Client: The target is a DUF732 domain-containing protein from Rhodococcus trifolii: MEFLQYLYPGATTFVQAVSEVFPFTTEDQAQSFVGYAIGLCAVEENAGAGVVESLRETTPVEFEKNYGLAITQDVANVVVDRYGSVCEEG

The starting design is a 70-residue minibinder: SDDDDDSDETIRRLRENFDEIVESMEEKMGRISERFERRGDDEELARRQEAFLSRFKTQVESHIAALASA

The predicted pose of the binder on its target:
Amino acid sequence: MEFLQYLYPGATTFVQAVSEVFPFTTEDQAQSFVGYAIGLCAVEENAGAGVVESLRETTPVEFEKNYGLAITQDVANVVVDRYGSVCEEG
Amino acid sequence: SDDDDDSDETIRRLRENFDEIVESMEEKMGRISERFERRGDDEELARRQEAFLSRFKTQVESHIAALASA
Repeated sequence: MEFLQYLYPGATTFVQAVSEVFPFTTEDQAQSFVGYAIGLCAVEENAGAGVVESLRETTPVEFEKNYGLAITQDVANVVVDRYGSVCEEG
Repeated sequence: SDDDDDSDETIRRLRENFDEIVESMEEKMGRISERFERRGDDEELARRQEAFLSRFKTQVESHIAALASA
């Protein structure tokens, strides 16, 4: 997370929240969650929070498809509930 | 209908915003890489940064595809 913490100081808070429901085994896994969250920030800014909410149910499919990670809907809910920490500085 | 035009404009803005995010990431990563260059560790860092950017761009395309099909 070294360079991601520099780029997105709020990523640490987000990763801590996800870690409560998903035990990371590699740094790449944590980075994938942060990358997805950054994507949600852009979707919110350009298309609105309602569009972000519509992605909640498809988040597990996207994680498996794009990162090879099998996550539960509970983990996906944390991601969609907490991505905002990554969008803001600190 | 006009709904299709609105979706295309939203997707274009989203793609432009993603391009800006990637450029910002690359600029900041370059500053970090300069620090590691002095110590000879820059190849490992560059590889990790490139892997992250590649995955991020893939995820961006998935987000755009999901919105286009909505």

Where do they meet?

Consultant: Two binder helices lie across a mostly helical site. The target offers nonpolar surface around F3, L7, G35, I38, A42 and V51, along with polar residues such as D28, N46 and N66. All structures and binding effects here are computed estimates awaiting experimental confirmation.

Client: Does the binder swap I32→F weaken or strengthen binding?

Consultant: It strengthens predicted binding, making this mutant the running best. In helix 1, phenylalanine keeps isoleucine's contacts with target F3 and Y6 and also reaches E2. The ring plausibly covers this aromatic patch better.

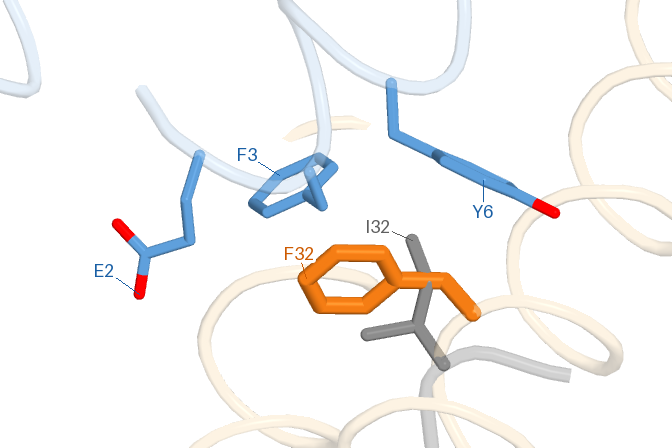
I32→F beside target E2, F3 and Y6, with the old side chain gray, the new one orange and target residues blue. In every panel, a dashed line is a polar contact in that particular model; the discussion ignores those that don't recur across predictions.

Client: Is binding lower or higher after adding K28→F/Q49→T?

Consultant: Lower, as modelled. The pose shifts, and binder position 28 leaves target L7 for I38, C41 and C87. In helix 2, the shorter threonine loses glutamine's contact with target F3. Either swap could be responsible.

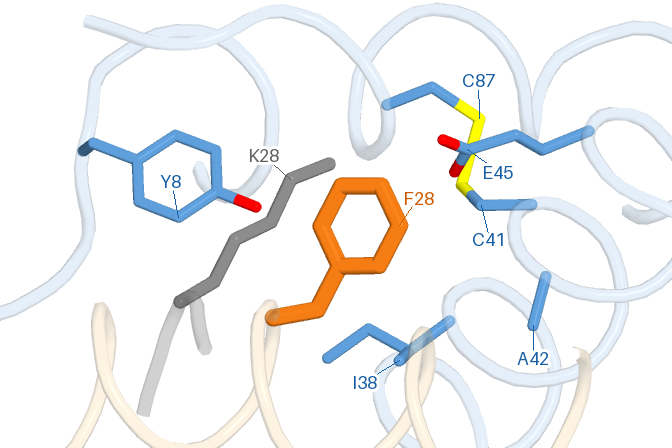
K28→F near target I38, C41 and C87, with the old binder laid onto the new pose.

Client: Does I21→F/F52→Q help or hurt?

Consultant: It hurts predicted binding badly, leaving no reliable pose. Binder I21 only grazes the target, but F52 nestles against target F3, L4, Q31 and G35. A polar amide probably fills that space poorly, though added bulk at 21 may also matter.

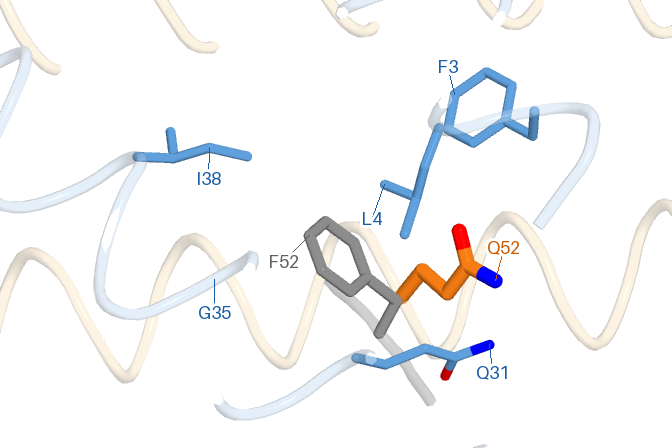
F52→Q with target F3, L4, Q31, G35 and I38.

Client: True or false: compared with the running best, N17→Q/F32→H changes binding very little.

Consultant: False; predicted binding deteriorates. Glutamine keeps the hydrogen bond to target N46 and adds one to E45, while histidine loses target Y6. The smaller, more polar ring may cost more than the new bond returns.

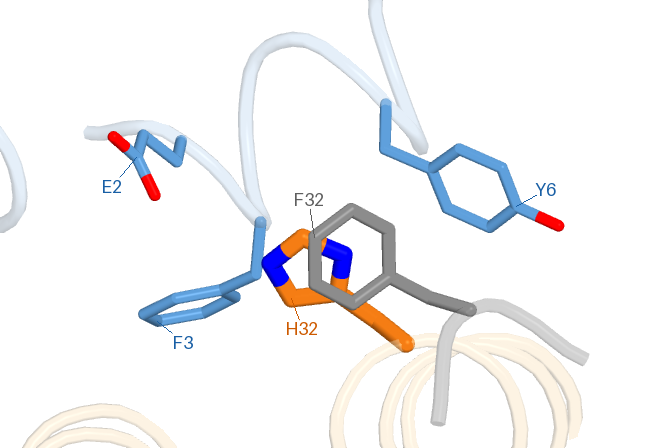
F32→H beside target E2, F3 and Y6.

Client: Tell me whether Q49→M/F56→E tends to improve or spoil binding.

Consultant: It tends to spoil it in the predictions. Methionine still meets target F3, and glutamate still meets target G35 and I38, but a charge probably suits that nonpolar surface less than a ring. Binder L14 and F18 also lose target A42.

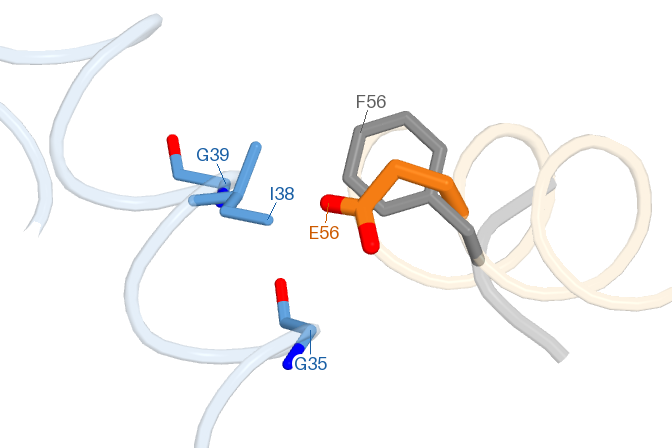
F56→E beside target G35, I38 and G39.

Client: Can the F18→L/F32→E mutant out-bind the running best?

Consultant: No, it is predicted to tie. Leucine loses target G39 and A42, while glutamate trades the ring's contacts for target L7 and a backbone hydrogen bond to Y6. The pose shifts, perhaps compensating for both missing rings.

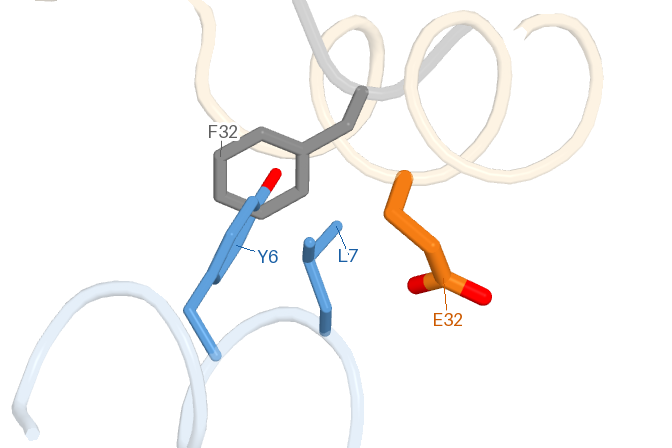
F32→E near target Y6 and L7, with the old binder laid onto the new pose.

Client: Does M29→V/F32→Y weaken or strengthen binding?

Consultant: It weakens computed binding. Tyrosine meets the same residues as phenylalanine, but valine loses methionine's contact with target L7 and scarcely reaches F3. Lost reach is a possible cause, though the added hydroxyl cannot be excluded.

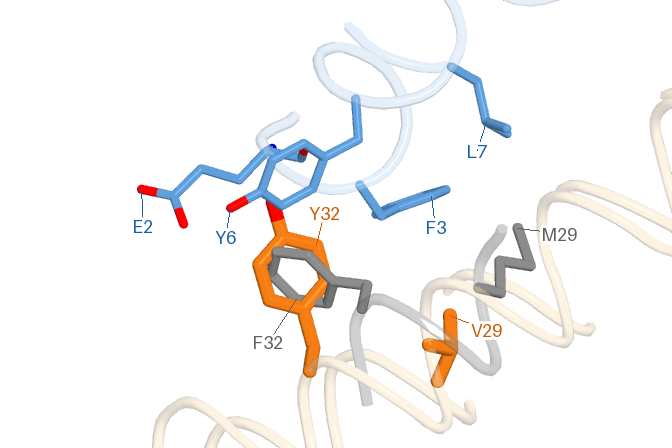
M29→V/F32→Y beside target E2, F3, Y6 and L7.

Client: Is binding lower or higher after N17→E/L67→A?

Consultant: Neither; the prediction is essentially the same. Glutamate gives up the hydrogen bond to target N46 and sits near like-charged E45, while alanine largely withdraws from target V51 and L55. New contacts from binder H63 to target Y36 and L40 may offset this.

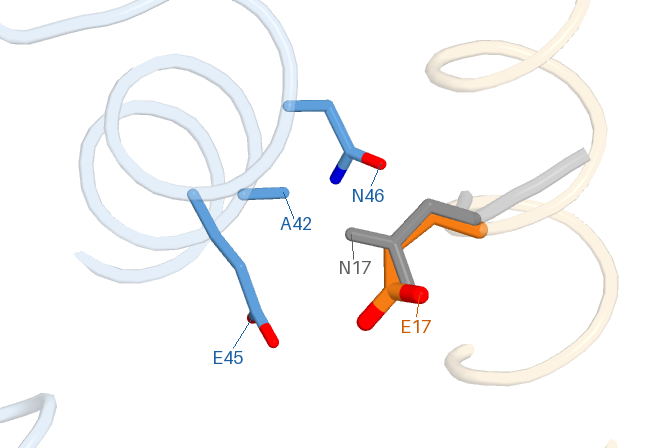
N17→E beside target A42, E45 and N46.

Client: Does T58→Y/Q59→T/L67→E help or hurt?

Consultant: It is predicted to hurt. Along helix 2, tyrosine rests against target N66, but threonine loses target Y67, and glutamate leaves the target's nonpolar V51 and L55. The pose also shifts, so no single swap takes the blame.

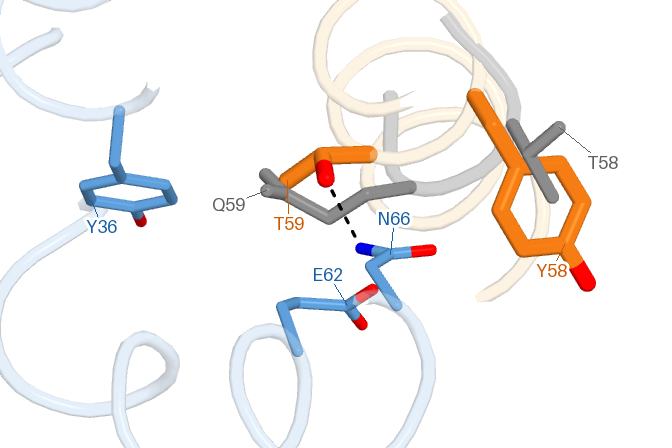
T58→Y/Q59→T near target Y36, E62 and N66, with the old binder laid onto the new pose.

Client: True or false: N17→T/E20→R/S24→R changes binding very little.

Consultant: True, as modelled. Threonine preserves the hydrogen bond to target N46. Of the previously idle binder positions, 20 brushes target E45 and 24 forms a salt bridge with target E89. Losses elsewhere, including binder R55's bridge to target D28, may cancel the gain.

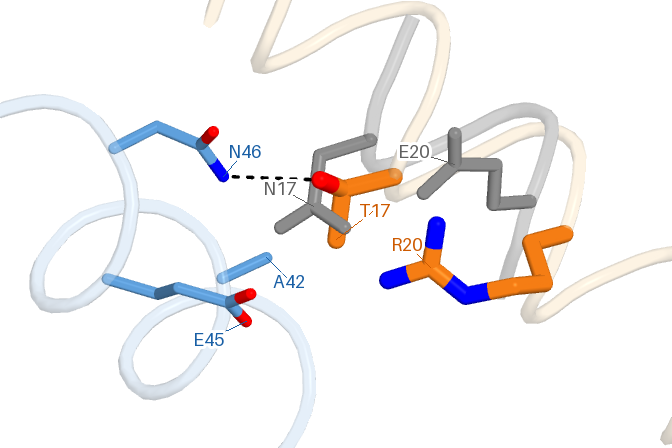
N17→T/E20→R beside target A42, E45 and N46.

Client: Does T10→F/F52→Q tend to improve or spoil binding?

Consultant: It spoils predicted binding severely. Binder T10 ordinarily touches target A47, and F52 the patch around target F3 and G35, but this mutant cannot be placed with confidence. Both mutants containing F52→Q fare this way, which implicates that swap without isolating it.

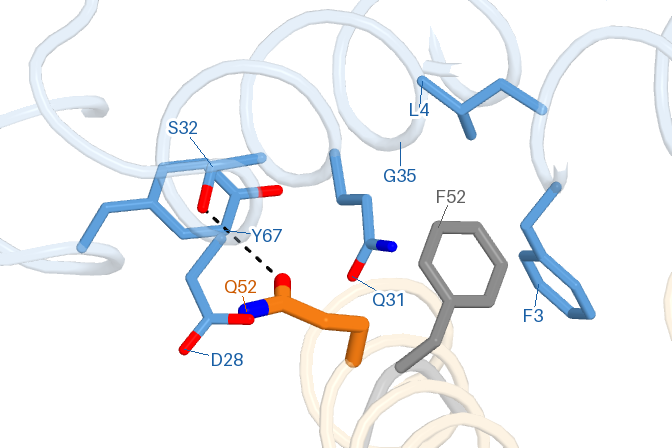
F52→Q with target F3, L4, Q31, G35 and their neighbors.

Client: Can F36→K out-bind the running best?

Consultant: No, the computed result is a tie. Neither side chain at this binder loop position holds a contact with the target, which probably explains the tolerance.

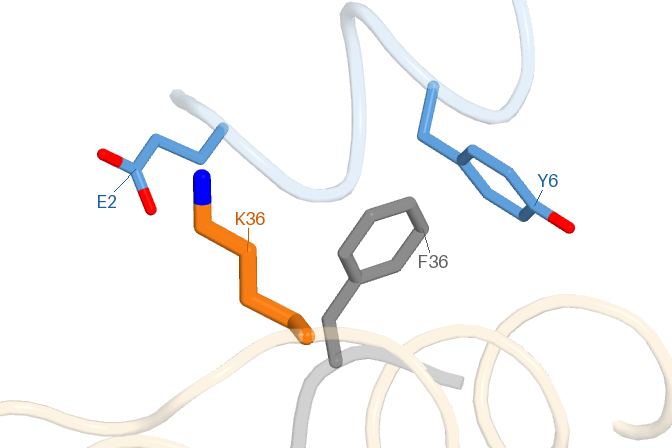
F36→K with target E2 and Y6.

Client: Does R55→M/S62→E weaken or strengthen binding?

Consultant: It weakens modelled binding. Methionine lies against target S32 and Y67 but cannot replace arginine's salt bridge to D28 or hydrogen bond to Q31. Glutamate loses serine's hydrogen bonds to target E62 and N66. This stretch seems to favor matched polar partners.

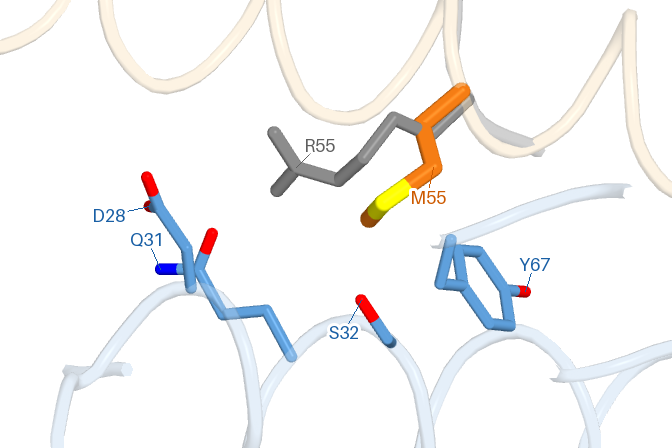
R55→M beside target D28, Q31, S32 and Y67.

Client: Is binding lower or higher after M29→S/H63→N/L67→V?

Consultant: Neither; it is predicted to hold steady. Serine keeps target F3 but loses L7, asparagine loses target Y36, and valine trades target L55 for V43. These thinner contacts don't explain the tie, but length at binder position 29 appears dispensable here. The running best still carries only I32→F.

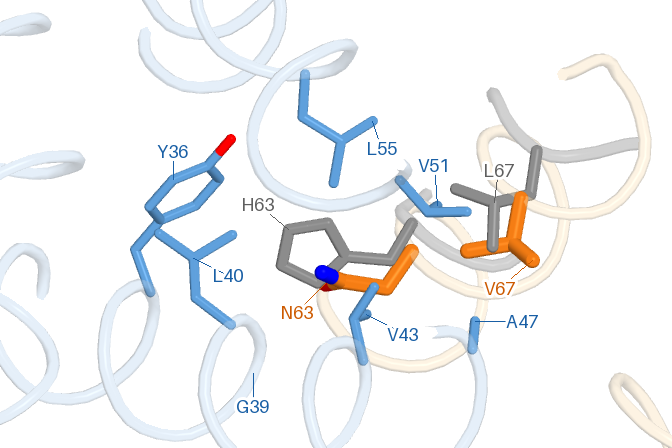
H63→N/L67→V near target Y36, G39, V43, V51 and L55.

Client: Does S24→R/R48→S help or hurt?

Consultant: It helps predicted binding and becomes the running best. Binder position 24 gains a salt bridge to target E89, while 48 exchanges its bridge to target E2 for a hydrogen bond to Q31. The E89 bridge also appears in an earlier tie, so it cannot simply take the credit.

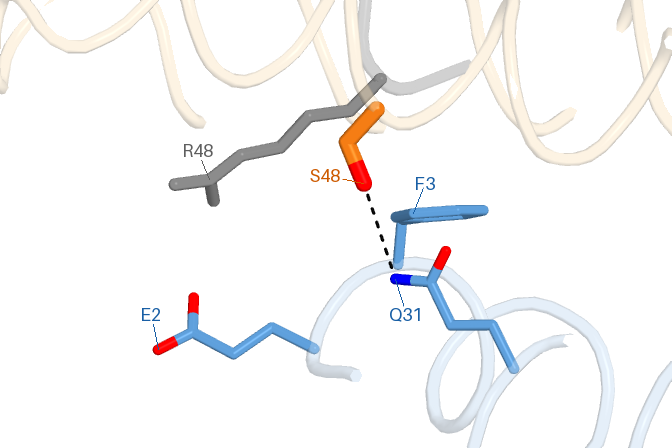
R48→S beside target E2, F3 and Q31.

Client: True or false: compared with that running best, A66→F/A70→L changes binding very little.

Consultant: False; predicted binding improves, and both swaps carry forward. Where alanine only skims target E62, phenylalanine lies against S54 and L55. The terminal leucine just reaches target V51, and binder H63 gains target V43 and L55. Fuller coverage of this largely nonpolar patch is the likely benefit.

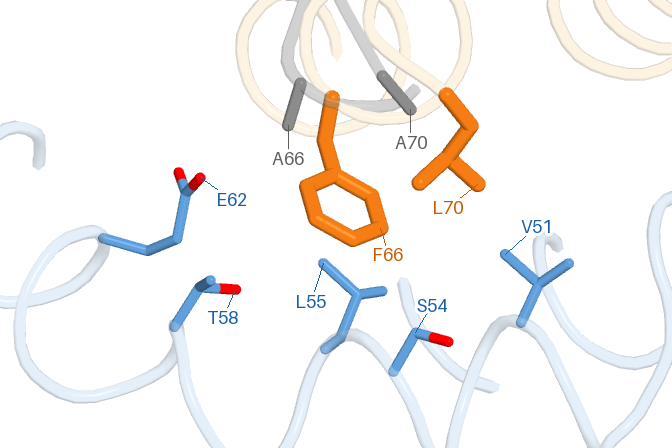
A66→F/A70→L near target V51, S54, L55 and E62.

Client: Tell me whether D3→A/S7→R/A51→G tends to improve or spoil binding.

Consultant: It tends to improve computed binding, so all three are kept. None of these positions touches the target steadily, before or after. Binder R55 gains hydrogen bonds to target Q31 and S32, while binder R39 loses a salt bridge to target E2. The effect may be indirect; the contacts don't settle it.

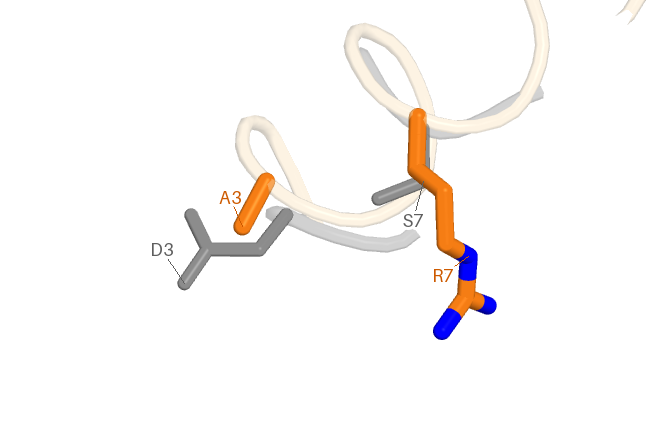
D3→A/S7→R, with no target residue close enough to be drawn.

Client: Which design is best overall?

Consultant: The one carrying D3→A/S7→R/S24→R/I32→F/R48→S/A51→G/A66→F/A70→L. It is predicted to bind far better than the start, with a confidently modelled interface: SDADDDRDETIRRLRENFDEIVERMEEKMGRFSERFERRGDDEELARSQEGFLSRFKTQVESHIAFLASL

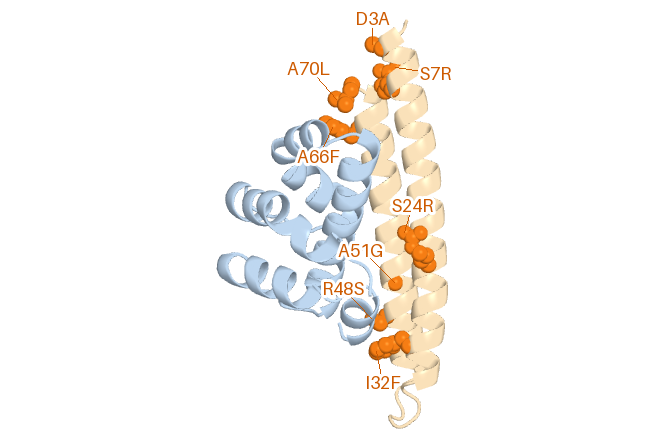
The final complex, with the target pale blue, the binder pale orange and side chains that differ from the start as orange spheres.

Client: What does this target want from a binder?

Consultant: The predictions favor aromatic rings on its nonpolar patches: binder F32 at target F3 and Y6, binder F52 and F56 around target G35, and binder F66 at target L55. Only F32's benefit is isolated by a single swap.

Around those rings, they favor matched polar groups: arginines at binder 24 and 55 facing target E89 and D28, and hydrogen-bonding side chains at binder 48, 59 and 62 facing target Q31, Y67 and N66. Binder positions 17 and 36 appear more tolerant.

Judging from combined swaps, the predictions argue against putting a charge at binder 56, removing the polar bonds at 55 and 62, and above all replacing the ring at 52 with a polar side chain.